A phenylalanine in a loop of the target, a bacterial Uma2 family endonuclease, lies amid the site considered here, with charged and polar residues nearby. The binder is a helical minibinder of 91 residues. All structures and binding outcomes below are predictions from a computational model, and none has been measured in an experiment.

Target sequence: MTKTDGKVKFTYRDYLHMPEDRRYELVEGEFFMMPSPNEPHQRISAEIEYLLQSYVKKHKTGFVYDAPFDVVLSDEDIVQPDIIYVSKERRNIITHNNIQGAPDLVVEIFSPKISYRDREIKRKLYYKYGVKEYWIVDPIKQTVEVLSRDVAGYKKTGMYDVDTPLSSPLLPDLSMNLKSVFYET

Starting binder sequence: LREAYDRSFRGYQERVDELMKGSREAARRYLLDEIATNKEKLRQLAEAIARLKREGREEDRELLAIYQKMYLHISIGLAAAQELLREVEGQ

Structure prediction before any mutation:
């Protein structure tokens, strides 16, 4: 993933000047150029979002959005997670143009080209700003790792695959069948 | 490029309109701060671009293109802020 080299620090104001010819994220004042999602990424994202939308409509717990949609964590941290969930109690962070603050849930679908270091940057970022639950989707391994906030960082609450329905401490009674999520990989 | 200028101008205009509810001086100070920030960012980018061109490394080709693109778009934003400042000062 191509990023700036840290010699120039950028802000949300600079982010707004960027052209729309590709997707950018800003993390600790450095731009990251995001690759276009491939077909498995789009298919997996669509199914996860469908299942989450079904849950929030049934249980009336909050709101689900997908990328592109700006999440402004700070003046130097602007991201576009693949899927987010915001509880109804926190709907004040949802504005016309963006999300102002940390969603309650973030889902990231990582491509094989994303390094461990880049994955760790995202994990630390989401913990820093108070994301309560973080899902890491691996399209190659066909797994979803569910992480919940703990006092010293994220704690893995589960690792799920096509044989193990996903459950979420944040979303009680969710039982997500991962066969439908990964079926064509 | 015209769409990028219009977007920047509208963004500054919205902020200026809000500040003008308080005072014209607040709007003026906001624009002056933005202009100074943009000018310094352009100086830093120009220096980084010149360095990358001088070094000529293949692995820096994409970074150079990104910095050149950012330079262009921040320059457009600077021009928009300067235009709006002239309008605020001409009132």
């Amino acid at each position: 993933m191509t990023k700036t080299d840290g010699k120039v620090k950028f802000t949300y104001r600079d982010y707004l000047h960027m052209p729309e010819d590709r997707r950018y994220e800003l993390v600790e004042g450095e731009f990251f150029m995001m690759p276009s999602p491939n077909e498995p990424h789009q298919r997996i994202s669509a199914e996860i979002e469908y299942l989450l939308q079904s849950y929030v409509k049934k249980h009336k717990t909050g709101f689900v959005y997908d990328a592109p949609f700006d999440v402004v964590l700070s003046d130097e941290d602007i991201v576009q997670p693949d899927i987010i969930y915001v509880s109804k109690e926190r709907r004040n962070i949802i504005t016309h143009n963006n999300i102002q603050g940390a969603p309650d849930l973030v889902v990231e679908i990582f491509s094989p080209k994303i390094s461990y270091r880049d994955r760790e940057i995202k994990r630390k970022l989401y913990y820093k700003y108070g994301v309560k639950e973080y899902w890491i989707v691996d399209p190659i391994k066909q797994t979803v790792e569910v992480l919940s906030r703990d006092v010293a960082g994220y704690k893995k609450t589960g690792m799920y695959d096509v044989d193990t329905p996903l459950s979420s401490p944040l979303l009680p009674d969710l039982s997500m069948n991962l066969k439908s999520v990964f079926y064509e990989t | 490029l015209r769409e990028a200028y219009d977007r920047s101008f509208r963004g500054y205009q919205e902020r200026v309109d809000e500040l003008m509810k308080g005072s014209r001086e607040a709007a003026r100070r906001y624009l002056l701060d933005e202009i100074a920030t943009n000018k310094e960012k352009l100086r830093q980018l120009a220096e980084a671009i010149a360095r990358l061109k001088r070094e000529g490394r293949e692995e820096d080709r994409e970074l150079l293109a990104i910095y050149q693109k950012m330079y262009l778009h921040i320059s457009i934003g600077l021009a928009a802020a300067q235009e709006l400042l002239r309008e605020v000062e001409g009132q």

That phenylalanine is target Phe10, which meets helices 2 and 3 of the starting binder, while helix 1 lies against target Arg13 and His17. Each variant carries a substitution in the binder and is compared with the reference, meaning the best design so far.

Problem: How does Y67E, which puts glutamate in place of a helix 3 tyrosine, compare with the starting design?

Solution: It ranks lower. Binder Tyr67 rests against target Thr4, Asp5 and Phe10 and hydrogen-bonds to Asp5, whereas the glutamate variant cannot be placed reliably. Losing the ring and bringing an acid near Asp5 may both contribute. Tyrosine stays.

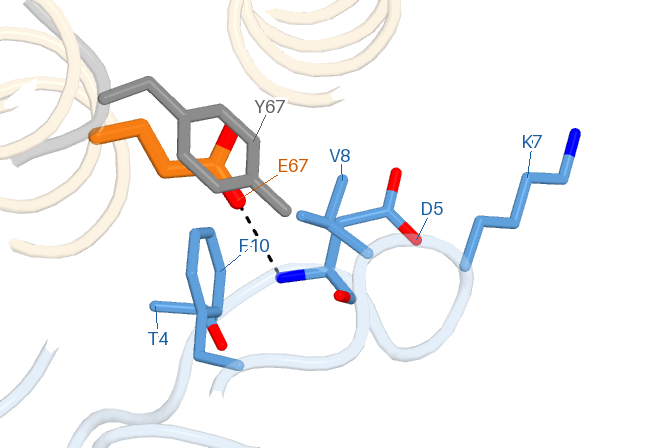
Y67E is shown with target Thr4, Asp5, Val8 and Phe10, with the old side chain gray, the new one orange and target residues blue. Each close-up shows one of several predicted models, with close polar atoms joined by dashes; some don't hold up in repeat predictions, and the text doesn't count them.

Problem: What follows from I66D, an exchange of isoleucine for aspartate in helix 3?

Solution: Predicted binding is essentially unchanged. The isoleucine touches target Met33. In a shifted pose, the aspartate meets target Pro19, hydrogen-bonds to Tyr24 and forms a salt bridge with Arg22. Hydrogen bonds to target Thr2 and the Lys9 backbone disappear, perhaps offsetting those gains, and the substitution is not kept.

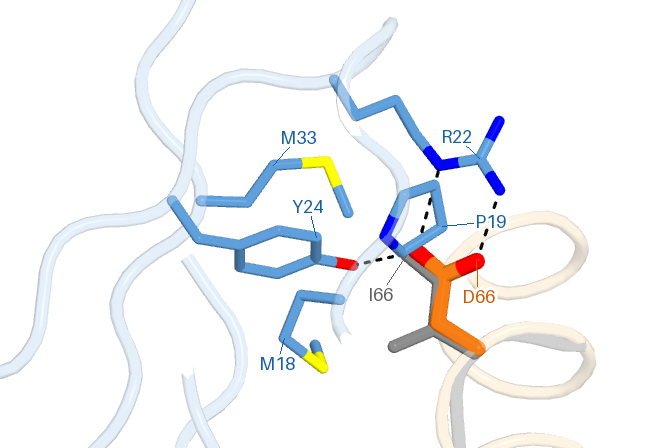
I66D appears near target Pro19, Arg22, Tyr24 and Met33, with the old binder laid onto the new pose.

Problem: K69T shortens a helix 3 lysine to threonine. What is the effect?

Solution: The variant ranks level with the reference, which stays. Both side chains touch target Pro19, but threonine gives up the salt bridge to target Asp21, suggesting that this charge pair adds little.

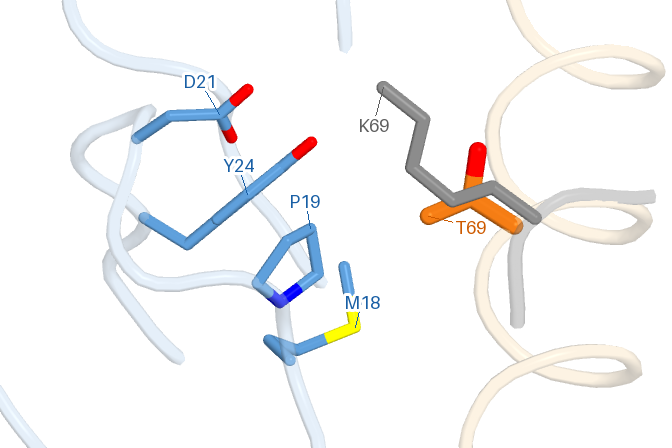
K69T is drawn beside target Met18, Pro19, Asp21 and Tyr24.

Problem: How does the design fare with K41M, lysine to methionine in helix 2?

Solution: Predicted binding is far weaker, so lysine is retained. Binder Lys41 lies along target Val8, Phe10 and Asp14, forming a salt bridge with Asp14 and a hydrogen bond to the Lys9 backbone. The variant has no dependable pose. Methionine has similar reach but can make neither polar interaction, which probably explains the drop.

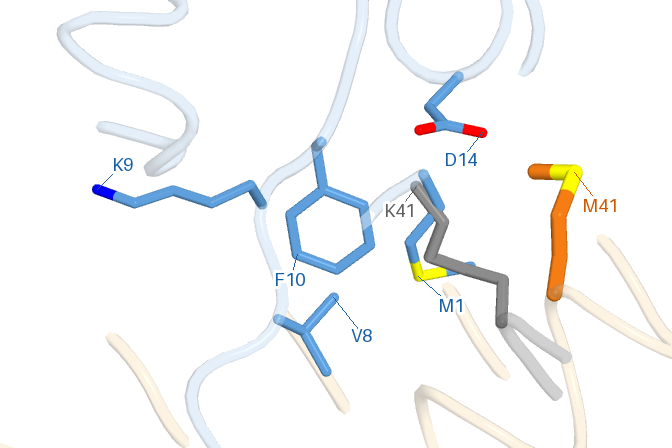
Target Val8, Lys9, Phe10 and Asp14 are shown around K41M.

Problem: Y12W enlarges an aromatic side chain in helix 1. Does the ranking move?

Solution: It stays about the same, and the reference stands. Tyrosine contacts target Arg13 and His17, while tryptophan keeps only Arg13. Elsewhere, binder Leu45 reaches target Val8 and binder Lys41 loses its backbone hydrogen bond. The larger ring brings no evident benefit.

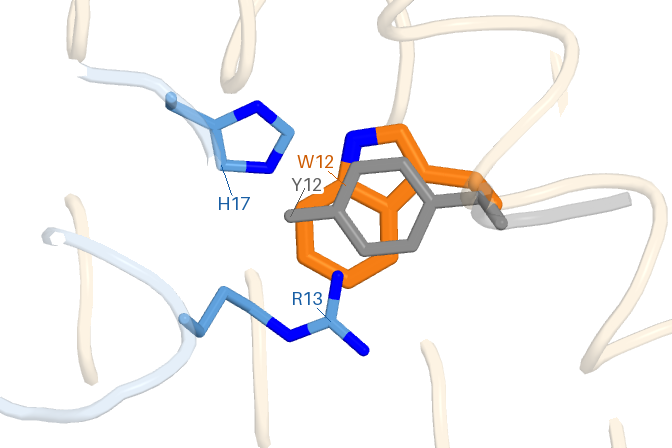
Y12W is shown with target Arg13 and His17.

Problem: What happens when the same position takes glutamine, in Y12Q?

Solution: Predicted binding holds steady. Glutamine only grazes target His17, giving up the tyrosine's packing there and on Arg13. An aromatic ring therefore seems dispensable here, although the reference keeps it.

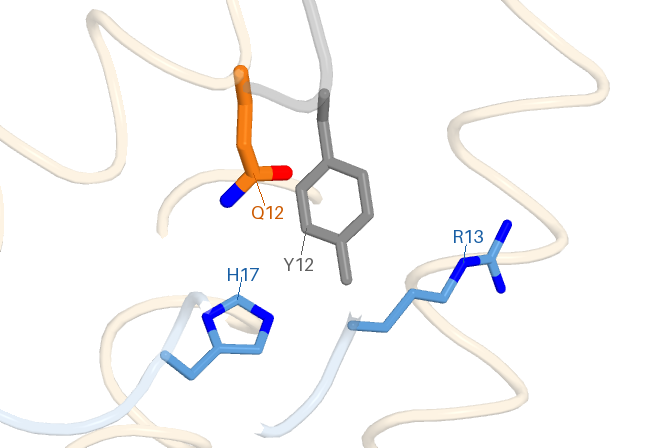
Y12Q appears beside target Arg13 and His17.

Problem: Where does S8N, serine to asparagine in helix 1, place the design?

Solution: It ranks alongside the reference and is not adopted. Asparagine preserves the serine's hydrogen bond to target His17 and adds packing against it. Binder Lys41 meanwhile loses contact with target Phe10 and its bond to the Lys9 backbone, so the changes may cancel.

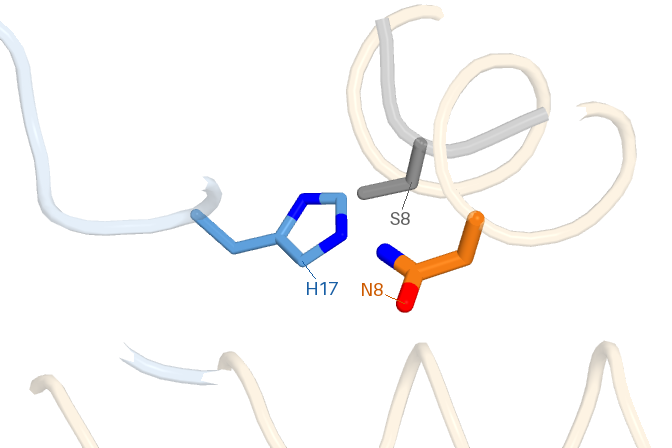
S8N is drawn with target His17.

Problem: M70E replaces a helix 3 methionine with glutamate. How does it perform?

Solution: It underperforms badly in silico and is set aside. Binder Met70 nestles against target Phe10, Met18 and Phe31, and with glutamate the complex cannot be modelled with confidence. A likely reason is the cost of stripping water from a carboxylate on this hydrophobic patch.

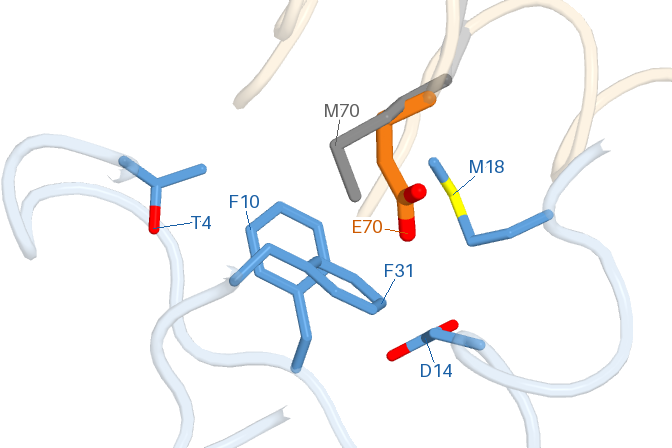
M70E is laid onto the earlier design's pose, near target Phe10, Asp14, Met18 and Phe31.

Problem: What does E62Y, glutamate to tyrosine in helix 3, do to predicted binding?

Solution: Predicted binding is improved, and this variant becomes the reference. The glutamate touches and hydrogen-bonds to target Thr2, yet the tyrosine has no consistent partner, so its own contacts do not explain the gain. Binder Leu45 and Tyr67 now reach target Val8, binder Ile66 trades target Met33 for Phe31, and contacts with target Asp5 are lost. The benefit may come from this resettling onto nonpolar surface.

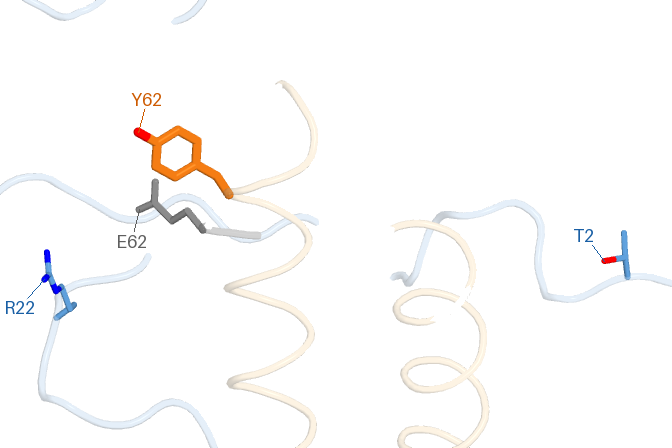
E62Y is shown with target Thr2 and Arg22.

Problem: K41D reverses a charge in helix 2. How does it compare with the new reference?

Solution: It ranks far lower and is dropped. The lysine still pairs with target Asp14 and bonds to the Lys9 backbone, while the aspartate variant yields no trustworthy arrangement. Aspartate would be expected to repel Asp14. Since neutral methionine also fares poorly, the lysine's positive, hydrogen-donating tip appears to be what matters.

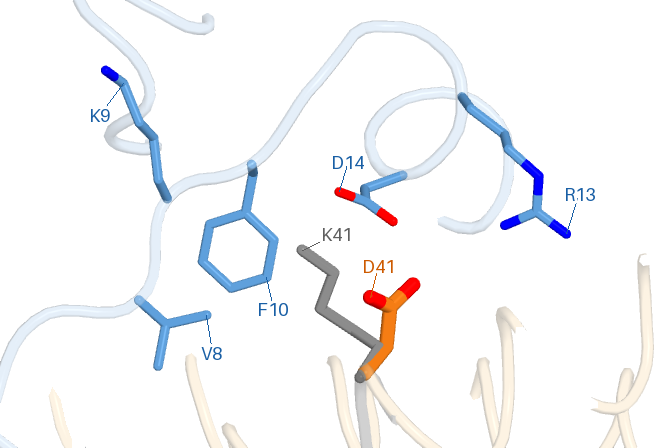
K41D is laid onto the earlier design's pose, beside target Lys9, Phe10, Arg13 and Asp14.

Problem: What is the result of Y67Q, which gives helix 3 a neutral amide in place of tyrosine?

Solution: Predicted binding is reduced, and tyrosine remains. In this reference, binder Tyr67 lies against target Val8 and Phe10 and hydrogen-bonds to the Val8 backbone. Glutamine merely brushes Val8, and binder Lys69 loses its contact with target Met18. A flexible amide seems a poor stand-in for the broad ring.

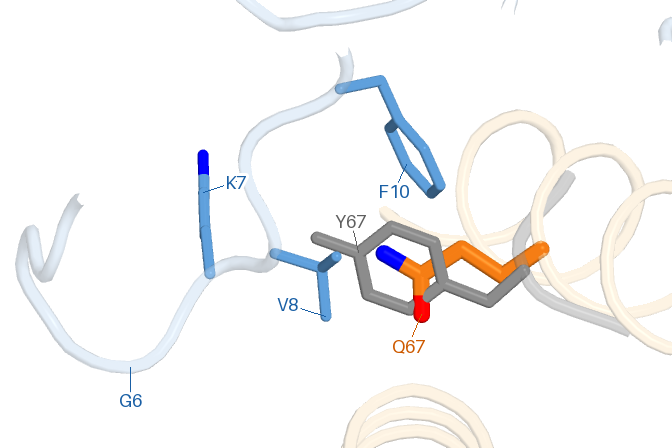
Y67Q appears with target Gly6, Lys7, Val8 and Phe10.

Problem: How does nonpolar methionine fare at that position, in Y67M?

Solution: This variant is much inferior by the score and is not kept. No reliable pose emerges to show what replaces the tyrosine's contacts with target Val8 and Phe10. Acidic, neutral polar and nonpolar replacements all fall short, which suggests a need for the ring, its hydroxyl or both.

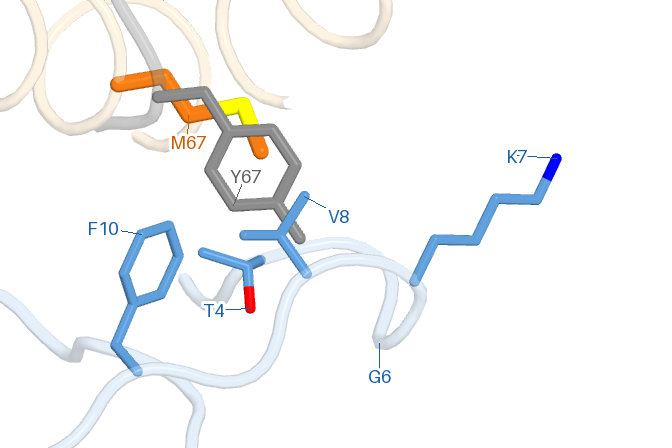
Y67M is drawn near target Thr4, Gly6, Lys7, Val8 and Phe10.

Problem: K69D turns a helix 3 lysine into aspartate. Where does it rank?

Solution: It ranks higher and joins E62Y in the reference. The lysine touches target Met18 and Pro19 and hydrogen-bonds to Tyr24. Aspartate keeps the Met18 and Tyr24 interactions and adds packing and a salt bridge with target Arg22. Binder Gln44 also gains target Val8, and binder His73 gains target Met18. As threonine makes no difference in the earlier background, the new charge pair is a likelier cause than removal of the lysine.

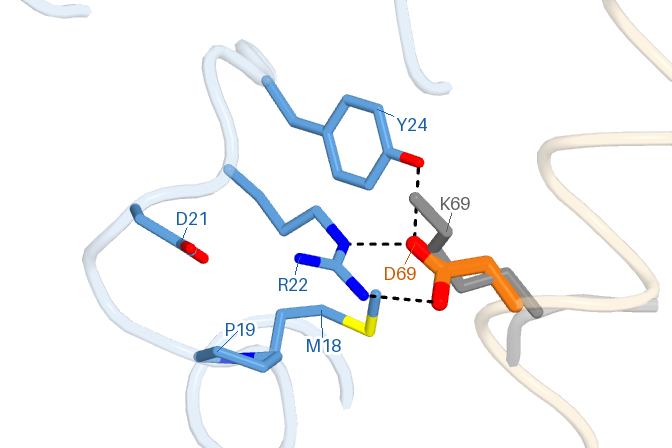
Target Met18, Pro19, Asp21, Arg22 and Tyr24 are shown around K69D.

Problem: What comes of T37H, threonine to histidine in helix 2?

Solution: The variant outperforms the reference in silico and replaces it. Threonine touches and hydrogen-bonds to target Arg13. Histidine still leans on Arg13 but bonds to target Asp14, the partner of binder Lys41. Engaging that acid further may outweigh the contacts lost between binder Arg51 and target Gly6, and between binder His73 and target Met18.

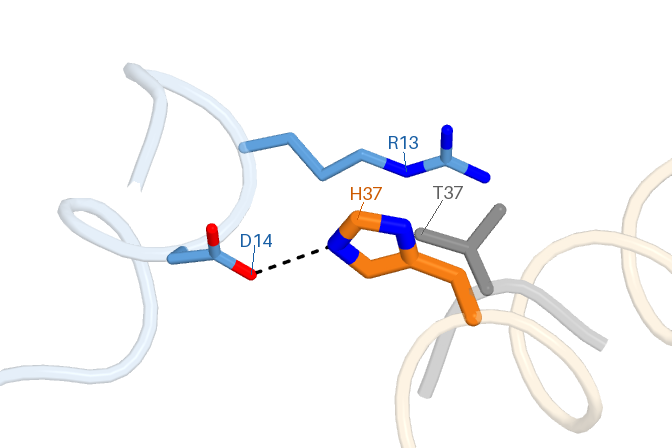
T37H is shown with target Arg13 and Asp14.

Problem: M70A trims the helix 3 methionine to alanine. How does the design respond?

Solution: Predicted binding is stronger, and the substitution is carried forward. Alanine still touches target Phe10 and Met18, though no longer Phe31. Binder Tyr12 gains a hydrogen bond to target His17 and binder Arg51 regains target Gly6, while binder Asp69 loses its packing against target Arg22. Taken with the glutamate result, this suggests that the patch suits a nonpolar residue, and that a small one may let the helices settle more comfortably.

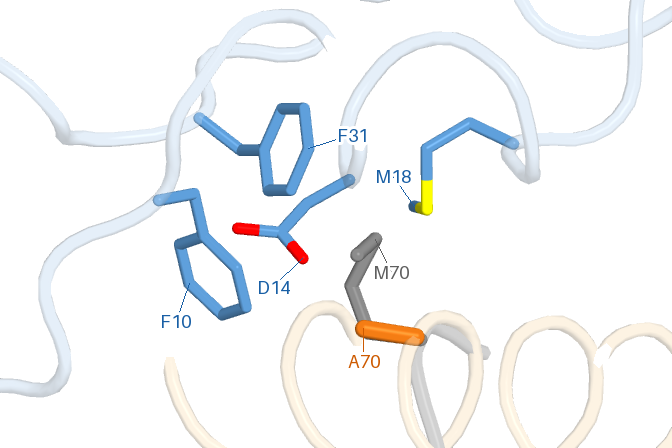
M70A appears beside target Phe10, Asp14, Met18 and Phe31.

Problem: Does R7K, arginine to lysine in helix 1, alter predicted binding?

Solution: Predicted binding is about the same, so arginine stays. It only skims the target from His17 to Glu20, whereas lysine hydrogen-bonds to the target's Leu16 backbone and rests against Glu20. These added contacts bring no clear advantage.

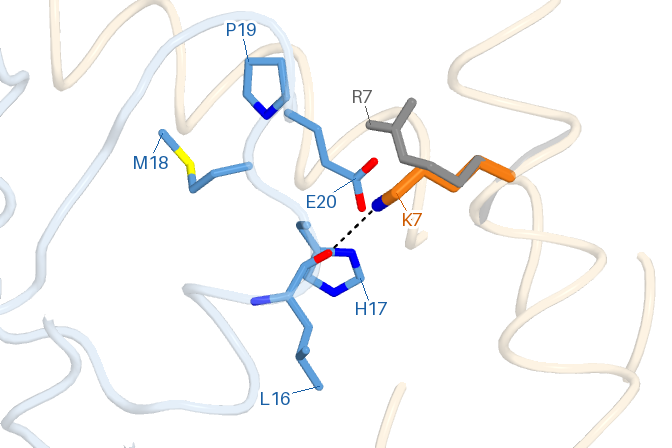
R7K is drawn with target Leu16, His17, Met18, Pro19 and Glu20.

Problem: H73F exchanges a helix 3 histidine for phenylalanine. What is the outcome?

Solution: The two designs are comparable by the score, and the reference is retained. Either ring sits against target Pro19, but phenylalanine cannot make the histidine's hydrogen bond to target Arg22. Target His17 also gains hydrogen bonds with binder Arg7 and Ser8 while losing one with binder Asn38, possibly an even trade overall.

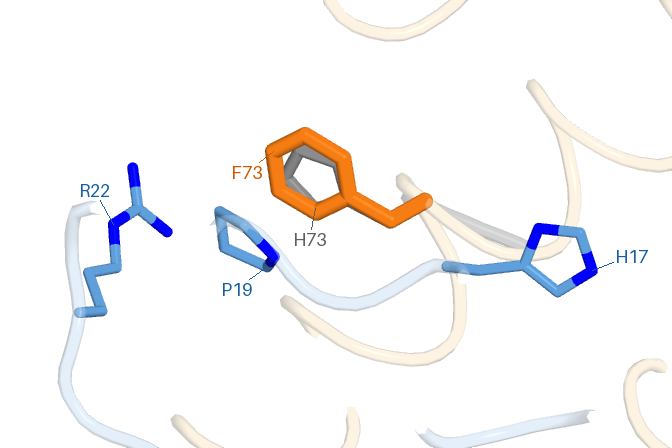
H73F is shown near target His17, Pro19 and Arg22.

The best design overall carries T37H, E62Y, K69D and M70A. It ranks far higher than the starting design, and its interface is predicted with confidence.

Final binder sequence: LREAYDRSFRGYQERVDELMKGSREAARRYLLDEIAHNKEKLRQLAEAIARLKREGREEDRYLLAIYQDAYLHISIGLAAAQELLREVEGQ

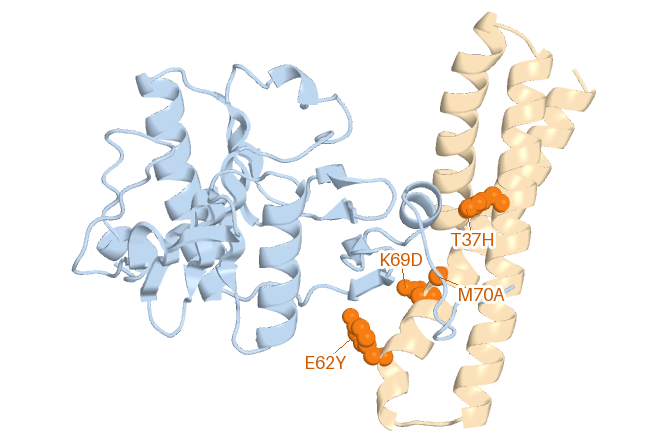
The whole final complex shows the target in pale blue and the binder in pale orange, with side chains that differ from the start as orange spheres.

The predictions favor a binder that holds the region around target Phe10 with helices 2 and 3. The clearest preferences are for lysine at binder position 41, linking target Asp14 and the Lys9 backbone, and tyrosine at 67, covering target Val8 and Phe10. Position 70 does best with a small nonpolar side chain against target Phe10 and Met18. Around this core, the favored choices are histidine at 37 to bond with target Asp14, aspartate at 69 to engage target Arg22 and Tyr24, and tyrosine at 62, whose benefit appears indirect.

Binder positions 7, 8, 12, 66 and 73 tolerate the substitutions tried without gaining from them. What the predictions advise against is removing or reversing the positive charge at 41, exchanging the tyrosine at 67 for a flexible nonaromatic side chain, and placing an acid at 70 against the target's hydrophobic patch.